The target is a bacterial VOC family protein: MILGIEHTAIASPDPAALAQWYVDTLGFVINYRGSTAFFVKAPNGTMIEIIPAEGDRGGNTLKTPGLRHLALTVGDFEAALAELRAKNVHFLSEPSESKGNKVVFFTDPEGNILHLLYRATPLA

The starting antibody Fv, numbered sequentially along each chain: VH: EVQLQQSGPELVKPGASVKISCKASGYNFTRYEIHWVKQSHGKSLEWVGYTILLLDYAGYNQKFKSKATLTLDNSSRTAYMELRSLTSEDSAVYYCVRIPIGPNGGYFDYWGQGTTLTVSS VL: DIKMTQSPSSMYASLGERVTITCKASQGIINKVSWFQQKPGKSPKTLIYRASNLEDGVPSRFSGSGSGQDYSLTISSLEYEDMGIYYCLQYYTIRQTFGAGTKLELK

Backbone model:
Amino acid sequence: MILGIEHTAIASPDPAALAQWYVDTLGFVINYRGSTAFFVKAPNGTMIEIIPAEGDRGGNTLKTPGLRHLALTVGDFEAALAELRAKNVHFLSEPSESKGNKVVFFTDPEGNILHLLYRATPLA
Amino acid sequence: EVQLQQSGPELVKPGASVKISCKASGYNFTRYEIHWVKQSHGKSLEWVGYTILLLDYAGYNQKFKSKATLTLDNSSRTAYMELRSLTSEDSAVYYCVRIPIGPNGGYFDYWGQGTTLTVSS
Amino acid sequence: DIKMTQSPSSMYASLGERVTITCKASQGIINKVSWFQQKPGKSPKTLIYRASNLEDGVPSRFSGSGSGQDYSLTISSLEYEDMGIYYCLQYYTIRQTFGAGTKLELK
Repeated sequence: MILGIEHTAIASPDPAALAQWYVDTLGFVINYRGSTAFFVKAPNGTMIEIIPAEGDRGGNTLKTPGLRHLALTVGDFEAALAELRAKNVHFLSEPSESKGNKVVFFTDPEGNILHLLYRATPLA
Repeated sequence: EVQLQQSGPELVKPGASVKISCKASGYNFTRYEIHWVKQSHGKSLEWVGYTILLLDYAGYNQKFKSKATLTLDNSSRTAYMELRSLTSEDSAVYYCVRIPIGPNGGYFDYWGQGTTLTVSS
Repeated sequence: DIKMTQSPSSMYASLGERVTITCKASQGIINKVSWFQQKPGKSPKTLIYRASNLEDGVPSRFSGSGSGQDYSLTISSLEYEDMGIYYCLQYYTIRQTFGAGTKLELK
């Protein structure tokens, strides 16, 4: 019986620096420190594993086949957006809104695609 | 070794279309955006829009939304700007410019050499 | 749109003189300002990003400062090759907007 997604993983050329960015910028906490790998935990308990990268970065566009982006849930979209702007986050798009759902795309320091997500009505 | 090589000058008649190319080399194309800037009369600068490979997306200044089409060909590392229904007001120098993606990016760090467009009857 | 008001529109200066050019944004832009130089018939060259950071290869006589809405570019000791037009721009939004430029001429 599958209970859920415990974590996703990002391969990074500098796992410690990337983990710290998720702490400092997104408010995650490092809840595991290995010799080469880290886990960072969001306030709602979901996690990202950050492991050492090998080889060259392949395609990482939004539509490249494979795992693509992370959607980050927020309670107050405008406050989160303002906070990220103050922290020099690189935005890829202007904020958009459709039917009470708000989205804005940005990257972490390594170019991994993220977006904020506010849903006025959660998906059932 | 970073280069943004734009196509050569264009002399065209009103009503025609033109496609200006911007070939990128010497850097990781996925780490940058390509933006386009119009310079009128050697002075006035206007942001036209951008292409971003990460989102497979083009965004536009509303003023240019019906005038310009911006595309990107990753395999040739080339950005394109097509300008249509040309008038004398479209006569300008057009630059492609790259923007680094990341926390220390967002600004124009390298400018192409420019493409002069002259629309003359 | 965030308006960038650049002053002066032109100026004359002597070799060795300290030169300051200013830009005022119509709102706070959290140091998301860049300065670039354009010499006659040439493409622009970026000098400064994030208000005060010098782009690689730019001489140390160039500096940037400011915060909030008020920013400036300073040339500590003017050299002959510094003649041209200087622009500020804001990149707080993806749609970037530009100052009108400052033409710097030898006195």

All structures and binding outcomes here are computed predictions, and none has been measured.

## Design 1: heavy 30 and 55

With valine in place of heavy Thr30 (CDR-H1) and isoleucine in place of heavy Leu55 (CDR-H2), the antibody is predicted to bind more tightly. Thr30 has no steady partner, whereas valine rests against target Gly59. Ile55 keeps leucine's contacts with target Leu62, Leu92 and Phe105 and also reaches Ile113, so its branching seems to suit this hydrophobic patch. Heavy Leu54 loses touch with target Asn60, and light Ile94 loses a backbone hydrogen bond to target Glu94. Neither swap can be credited alone, and both enter the baseline.

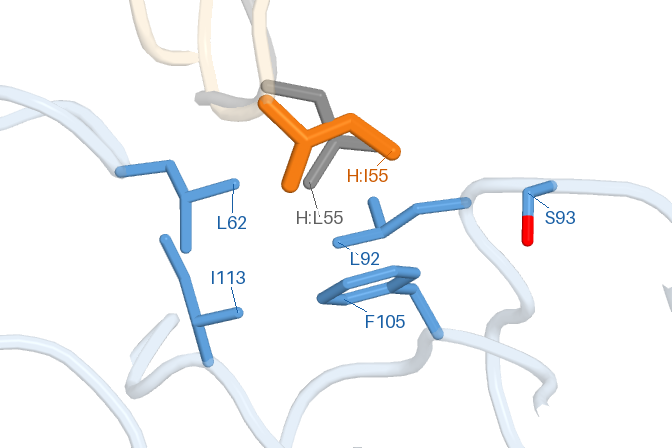
Isoleucine in place of heavy Leu55 near target Leu62, Leu92, Phe105 and Ile113, with the old side chain gray, the new one orange and target residues blue. Dashes in these pictures mark polar contacts in a single prediction; a bond that most other predictions lack is treated as absent in the text.

## Design 2: heavy 54 and 55, light 94

Glutamate in place of heavy Leu54, leucine in place of heavy Ile55 and proline in place of light Ile94 give a design predicted to bind far more weakly. No reliable pose emerges. In the baseline, Leu54 lies against target Leu92 and Ile113, where a carboxylate would probably be costly to bury. Proline could also reshape CDR-L3, where Ile94 meets target Phe91 and Ser93. The baseline stands.

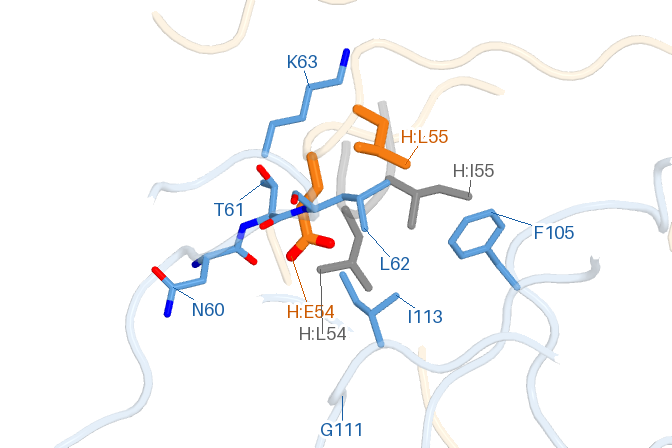
Glutamate in place of heavy Leu54 and leucine in place of heavy Ile55, overlaid on the earlier pose near target Leu62, Phe105 and Ile113.

## Design 3: heavy 31, 53 and 54

This heavy chain carries asparagine in place of Arg31, methionine in place of Leu53 and valine in place of Leu54. It is predicted to bind much more weakly, has no dependable pose and is dropped. Removing Arg31 should ease repulsion from target Arg57, but any benefit is hidden. Flexible methionine may sit less well on target Thr61, and valine may be too short to cover target Leu92 and Ile113.

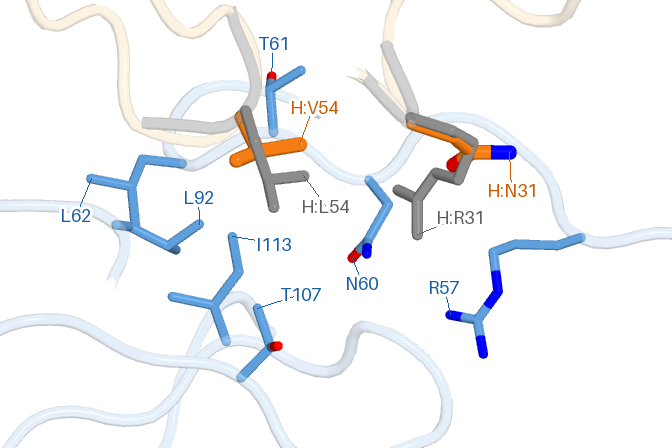
Valine in place of heavy Leu54 and asparagine in place of heavy Arg31, with target Arg57, Thr61, Leu92 and Ile113.

## Design 4: heavy 56 and 100

Given asparagine in place of heavy Asp56 and histidine in place of heavy Pro100, the antibody is expected to bind far more weakly. Neutral asparagine gives up the salt bridge to target Lys63. Pro100 only grazes target His90, and histidine finds no steady partner, but its CDR-H3 neighbors suffer: Ile101 leaves target Leu92, and Gly102 loses its backbone hydrogen bond to His90. Proline may therefore hold the loop in shape. Heavy Leu53 also leaves target Thr61, while light Ile94 regains its bond to target Glu94. Neither swap is kept.

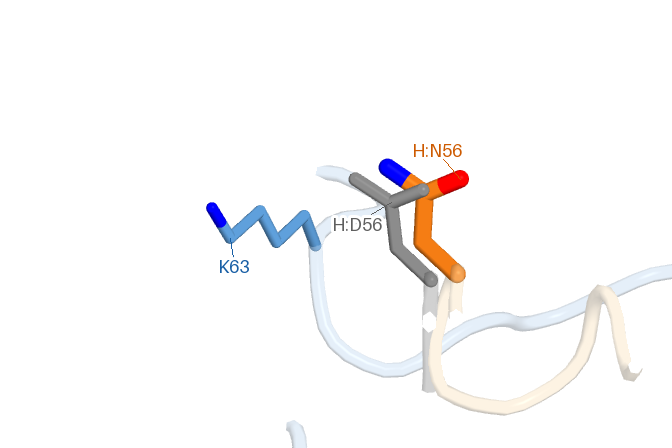
Asparagine in place of heavy Asp56, beside target Lys63.

## Design 5: heavy 55

Tryptophan in place of heavy Ile55, on its own, yields a design predicted to bind far more weakly. It cannot be placed with confidence. Isoleucine nestles among target Leu62, Leu92, Phe105 and Ile113, and the rigid indole is probably too big for that space, however hydrophobic it is. Ile55 stays.

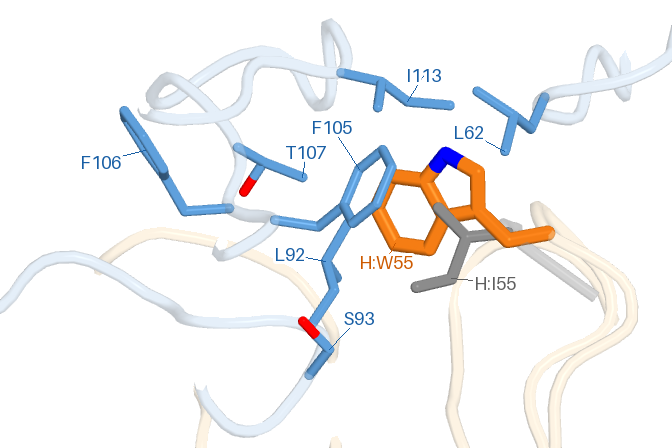
Tryptophan in place of heavy Ile55, overlaid on the earlier pose among target Leu62, Leu92, Phe105 and Ile113.

## Design 6: heavy 30 and 101, light 30

Next come histidine in place of heavy Val30, glutamine in place of heavy Ile101 and serine in place of light Ile30. Predicted binding is much weaker, with no trustworthy pose. Each swap makes a nonpolar contact residue polar: Val30 lies on target Gly59, Ile101 on target His90, Leu92 and Thr107, and light Ile30 on target Ala86. Losing Ile101's broad packing is a plausible cause, though not an isolated one. The baseline is unchanged.

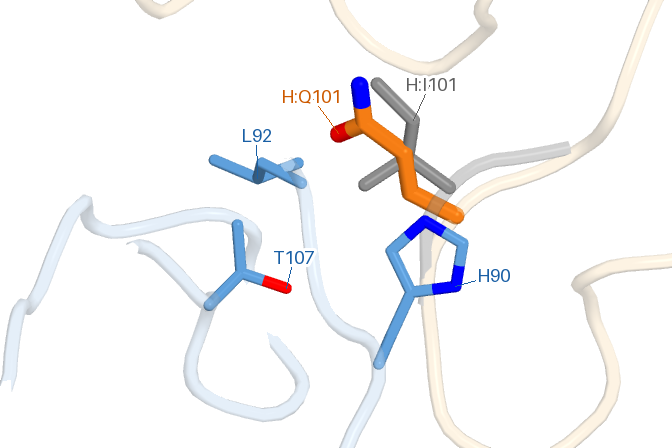
Glutamine in place of heavy Ile101, with target His90, Leu92 and Thr107.

## Design 7: light 30

With phenylalanine in place of light Ile30, the antibody is predicted to bind about as tightly as the baseline. The ring rests on the target's helical Ala86 just as isoleucine does, suggesting that this CDR-L1 site has room for bulk but gains nothing from it. The swap is not adopted.

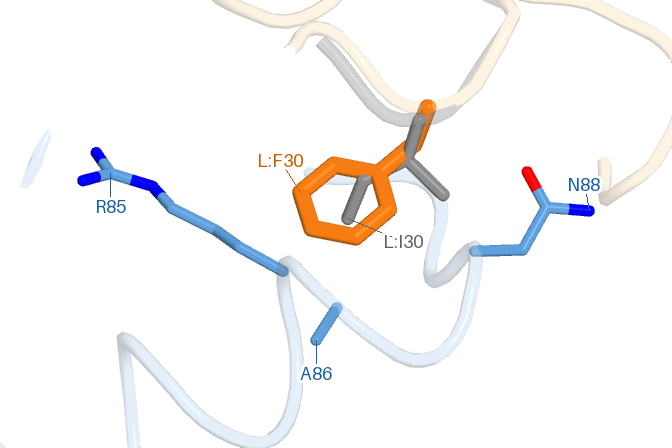
Phenylalanine in place of light Ile30, near target Arg85, Ala86 and Asn88.

## Design 8: heavy 33

A single swap, leucine in place of heavy Glu33, leaves the antibody predicted to bind far more weakly. Glu33 hydrogen-bonds to target His90, which leucine's side chain cannot do, and no convincing pose remains. That polar pairing likely helps anchor the complex, and Glu33 is retained.

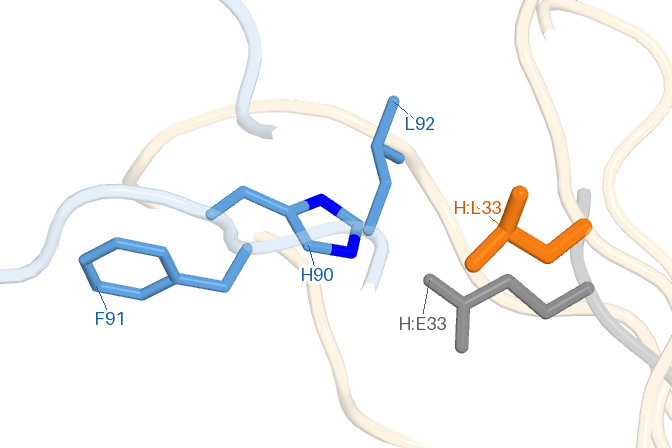
Leucine in place of heavy Glu33, near target His90, Phe91 and Leu92.

## Design 9: heavy 30, 33 and 55

Serine in place of heavy Val30, tyrosine in place of heavy Glu33 and leucine in place of heavy Ile55 make a design expected to bind much more weakly. Its pose is uncertain, and it is set aside. Tyrosine can hydrogen-bond, but it is bulky and uncharged, probably a poor stand-in for glutamate at target His90. The other swaps may also undo the packing on target Gly59 and Ile113 gained in design 1.

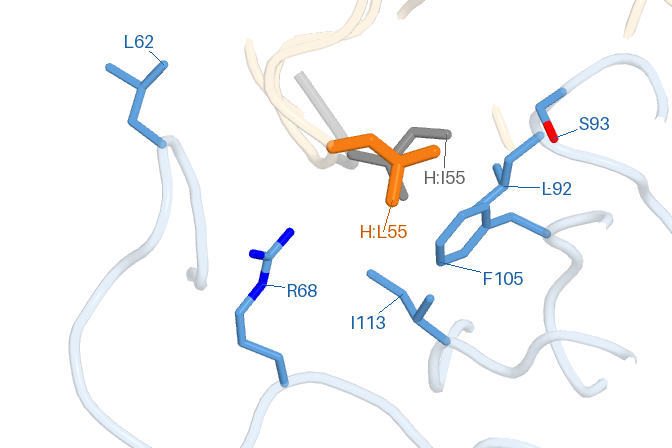
Leucine in place of heavy Ile55, with target Leu62, Leu92, Phe105 and Ile113.

## Design 10: heavy 55 and 101, light 94

Here the swaps are arginine in place of heavy Ile55, alanine in place of heavy Ile101 and leucine in place of light Ile94. The antibody is predicted to bind far more weakly and lacks a reliable pose. Arginine would bring charge into the hydrophobic patch around target Phe105, and alanine is probably too small to span target His90, Leu92 and Thr107. Leucine's effect at target Phe91 and Ser93 cannot be separated out. The isoleucines stay.

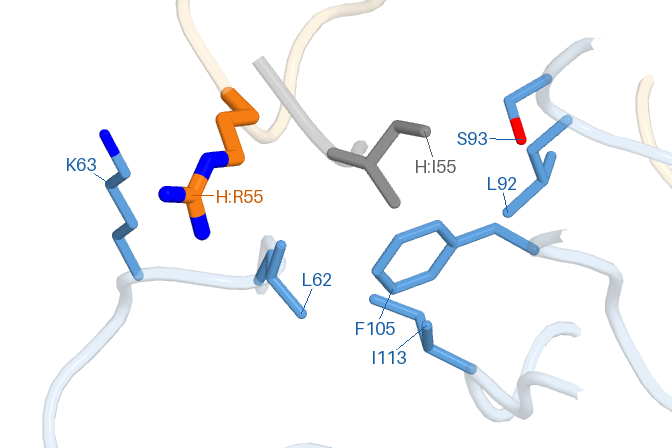
Arginine in place of heavy Ile55, overlaid on the earlier pose near target Leu62, Leu92, Phe105 and Ile113.

## Design 11: heavy 52

With valine in place of heavy Ile52, the design is predicted to bind more tightly. Both residues touch target Leu92, but nearby heavy Tyr57 now hydrogen-bonds to the backbone of target Glu94. Trimming a methyl group may let CDR-H2 settle into a better fit. Val52 joins the baseline.

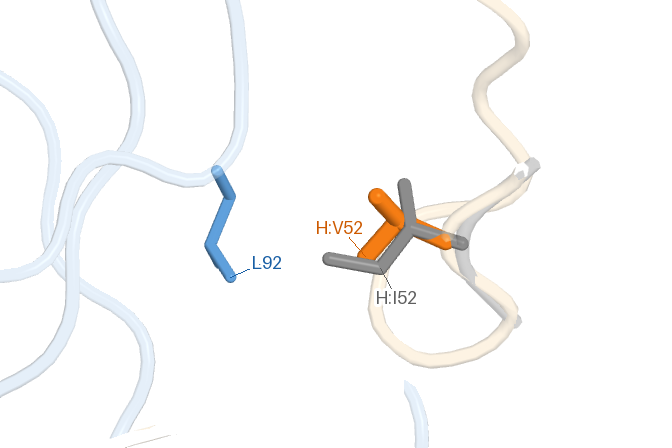
Valine in place of heavy Ile52, beside target Leu92.

## Design 12: heavy 103, light 30 and 32

Arginine in place of heavy Pro103, threonine in place of light Ile30 and glutamine in place of light Lys32 produce an antibody predicted to bind more tightly. Arg103 still packs against target Pro109 and adds a main-chain hydrogen bond to it, plausibly because it has the backbone NH that proline lacks. Light Thr30 trades contact with target Ala86 for a hydrogen bond to Asn88, while Gln32 leans on Asn88 instead of bonding to it as lysine does.

Across the interface, heavy Asn28 bonds to the backbone of target Gly58, heavy Val30 reaches target Thr61 and heavy Arg31 meets target Gly111, though heavy Leu54 leaves target Leu92. The credit cannot be divided, and all three swaps enter the baseline.

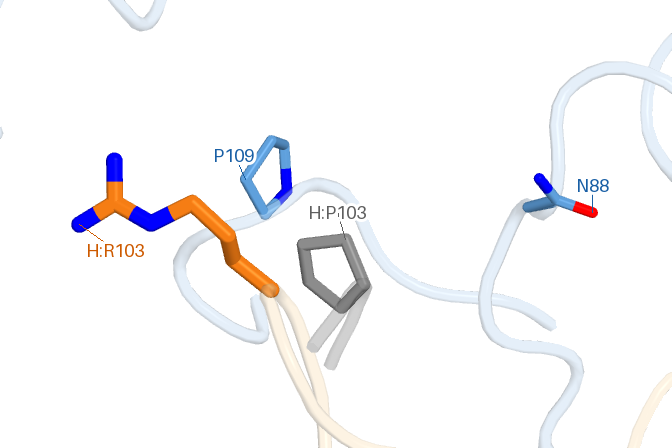
Arginine in place of heavy Pro103, with target Asn88 and Pro109.

## Design 13: heavy 54, light 30

With glycine in place of heavy Leu54 and isoleucine in place of light Thr30, predicted binding is far weaker. No dependable pose is found. Glycine removes the packing on target Ile113 and may loosen the main chain that hydrogen-bonds to target Leu62. Isoleucine forfeits the bond to target Asn88, but earlier baselines tolerate it, so glycine is the likelier cause. Both swaps are discarded.

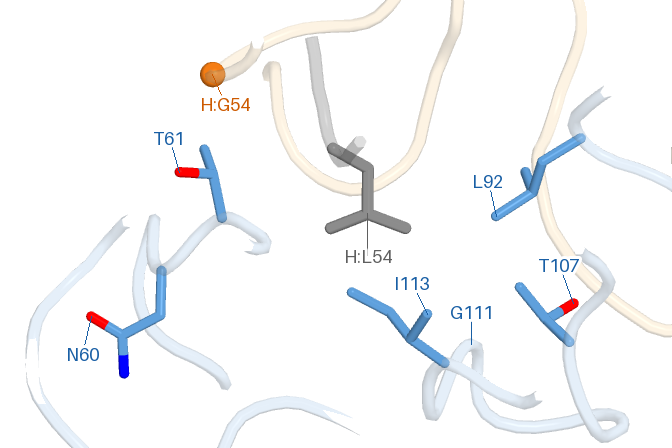
Glycine in place of heavy Leu54, overlaid on the earlier pose near target Thr61, Leu92 and Ile113.

## Design 14: light 92

Phenylalanine in place of light Tyr92 leaves predicted binding essentially unchanged. Either ring lies against target Arg85, so the hydroxyl appears dispensable. The baseline keeps tyrosine.

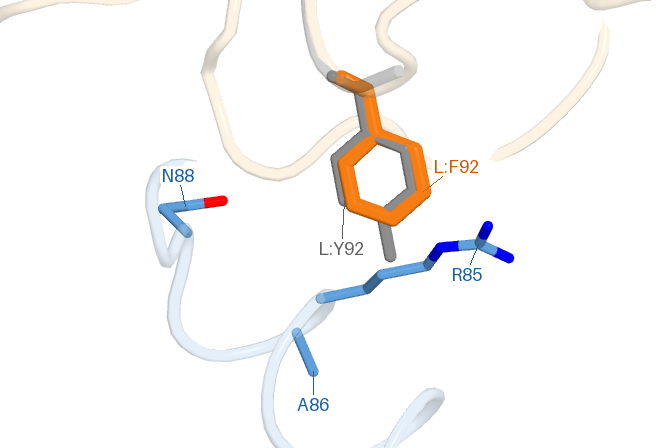
Phenylalanine in place of light Tyr92, near target Arg85, Ala86 and Asn88.

## Design 15: heavy 50, 55 and 57

A heavy chain with aspartate in place of Tyr50, tyrosine in place of Ile55 and phenylalanine in place of Tyr57 is predicted to bind much more weakly. It has no credible pose and is not carried forward. Tyr50 and Tyr57 hydrogen-bond to the backbone of target Leu92 and Glu94, respectively. Aspartate is probably too short to substitute, and phenylalanine has no hydroxyl. Tyr55 may crowd its site, as tryptophan seems to.

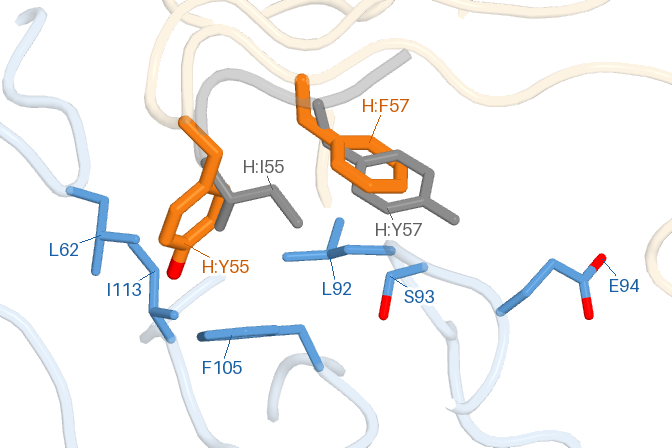
Tyrosine in place of heavy Ile55 and phenylalanine in place of heavy Tyr57, overlaid on the earlier pose near target Leu92, Glu94 and Phe105.

## What the target wants

The best is design 12, which has a confidently modelled interface and is predicted to bind far more tightly than the starting antibody: VH: EVQLQQSGPELVKPGASVKISCKASGYNFVRYEIHWVKQSHGKSLEWVGYTVLLIDYAGYNQKFKSKATLTLDNSSRTAYMELRSLTSEDSAVYYCVRIPIGRNGGYFDYWGQGTTLTVSS VL: DIKMTQSPSSMYASLGERVTITCKASQGITNQVSWFQQKPGKSPKTLIYRASNLEDGVPSRFSGSGSGQDYSLTISSLEYEDMGIYYCLQYYTIRQTFGAGTKLELK

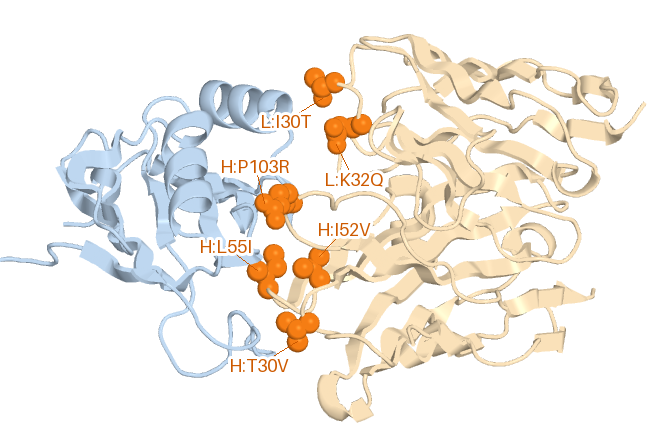
The final complex, with the target pale blue, the antibody pale orange and side chains that differ from the start as orange spheres.

The predictions favor closely fitted aliphatic side chains on the hydrophobic surface formed by target Leu62, Leu92, Phe105 and Ile113: heavy Val52, Leu54 and Ile55, with Ile101 alongside. Around them, they favor heavy Glu33 at target His90, heavy Asp56 at target Lys63, and heavy Tyr50 and Tyr57 on the target backbone. Heavy Val30, heavy Arg103 and small or moderate polar residues at light 30 and 32 suit the edges, though these are supported only in combination. Light 30 tolerates varied side chains, and light 92 accepts either ring tested.

The clearest things to avoid, by these predictions, are a bulky ring at heavy 55 and loss of the glutamate at heavy 33. Combined swaps also caution against charge at heavy 54 or 55, shrinking heavy 54 or 101, and replacing heavy Pro100.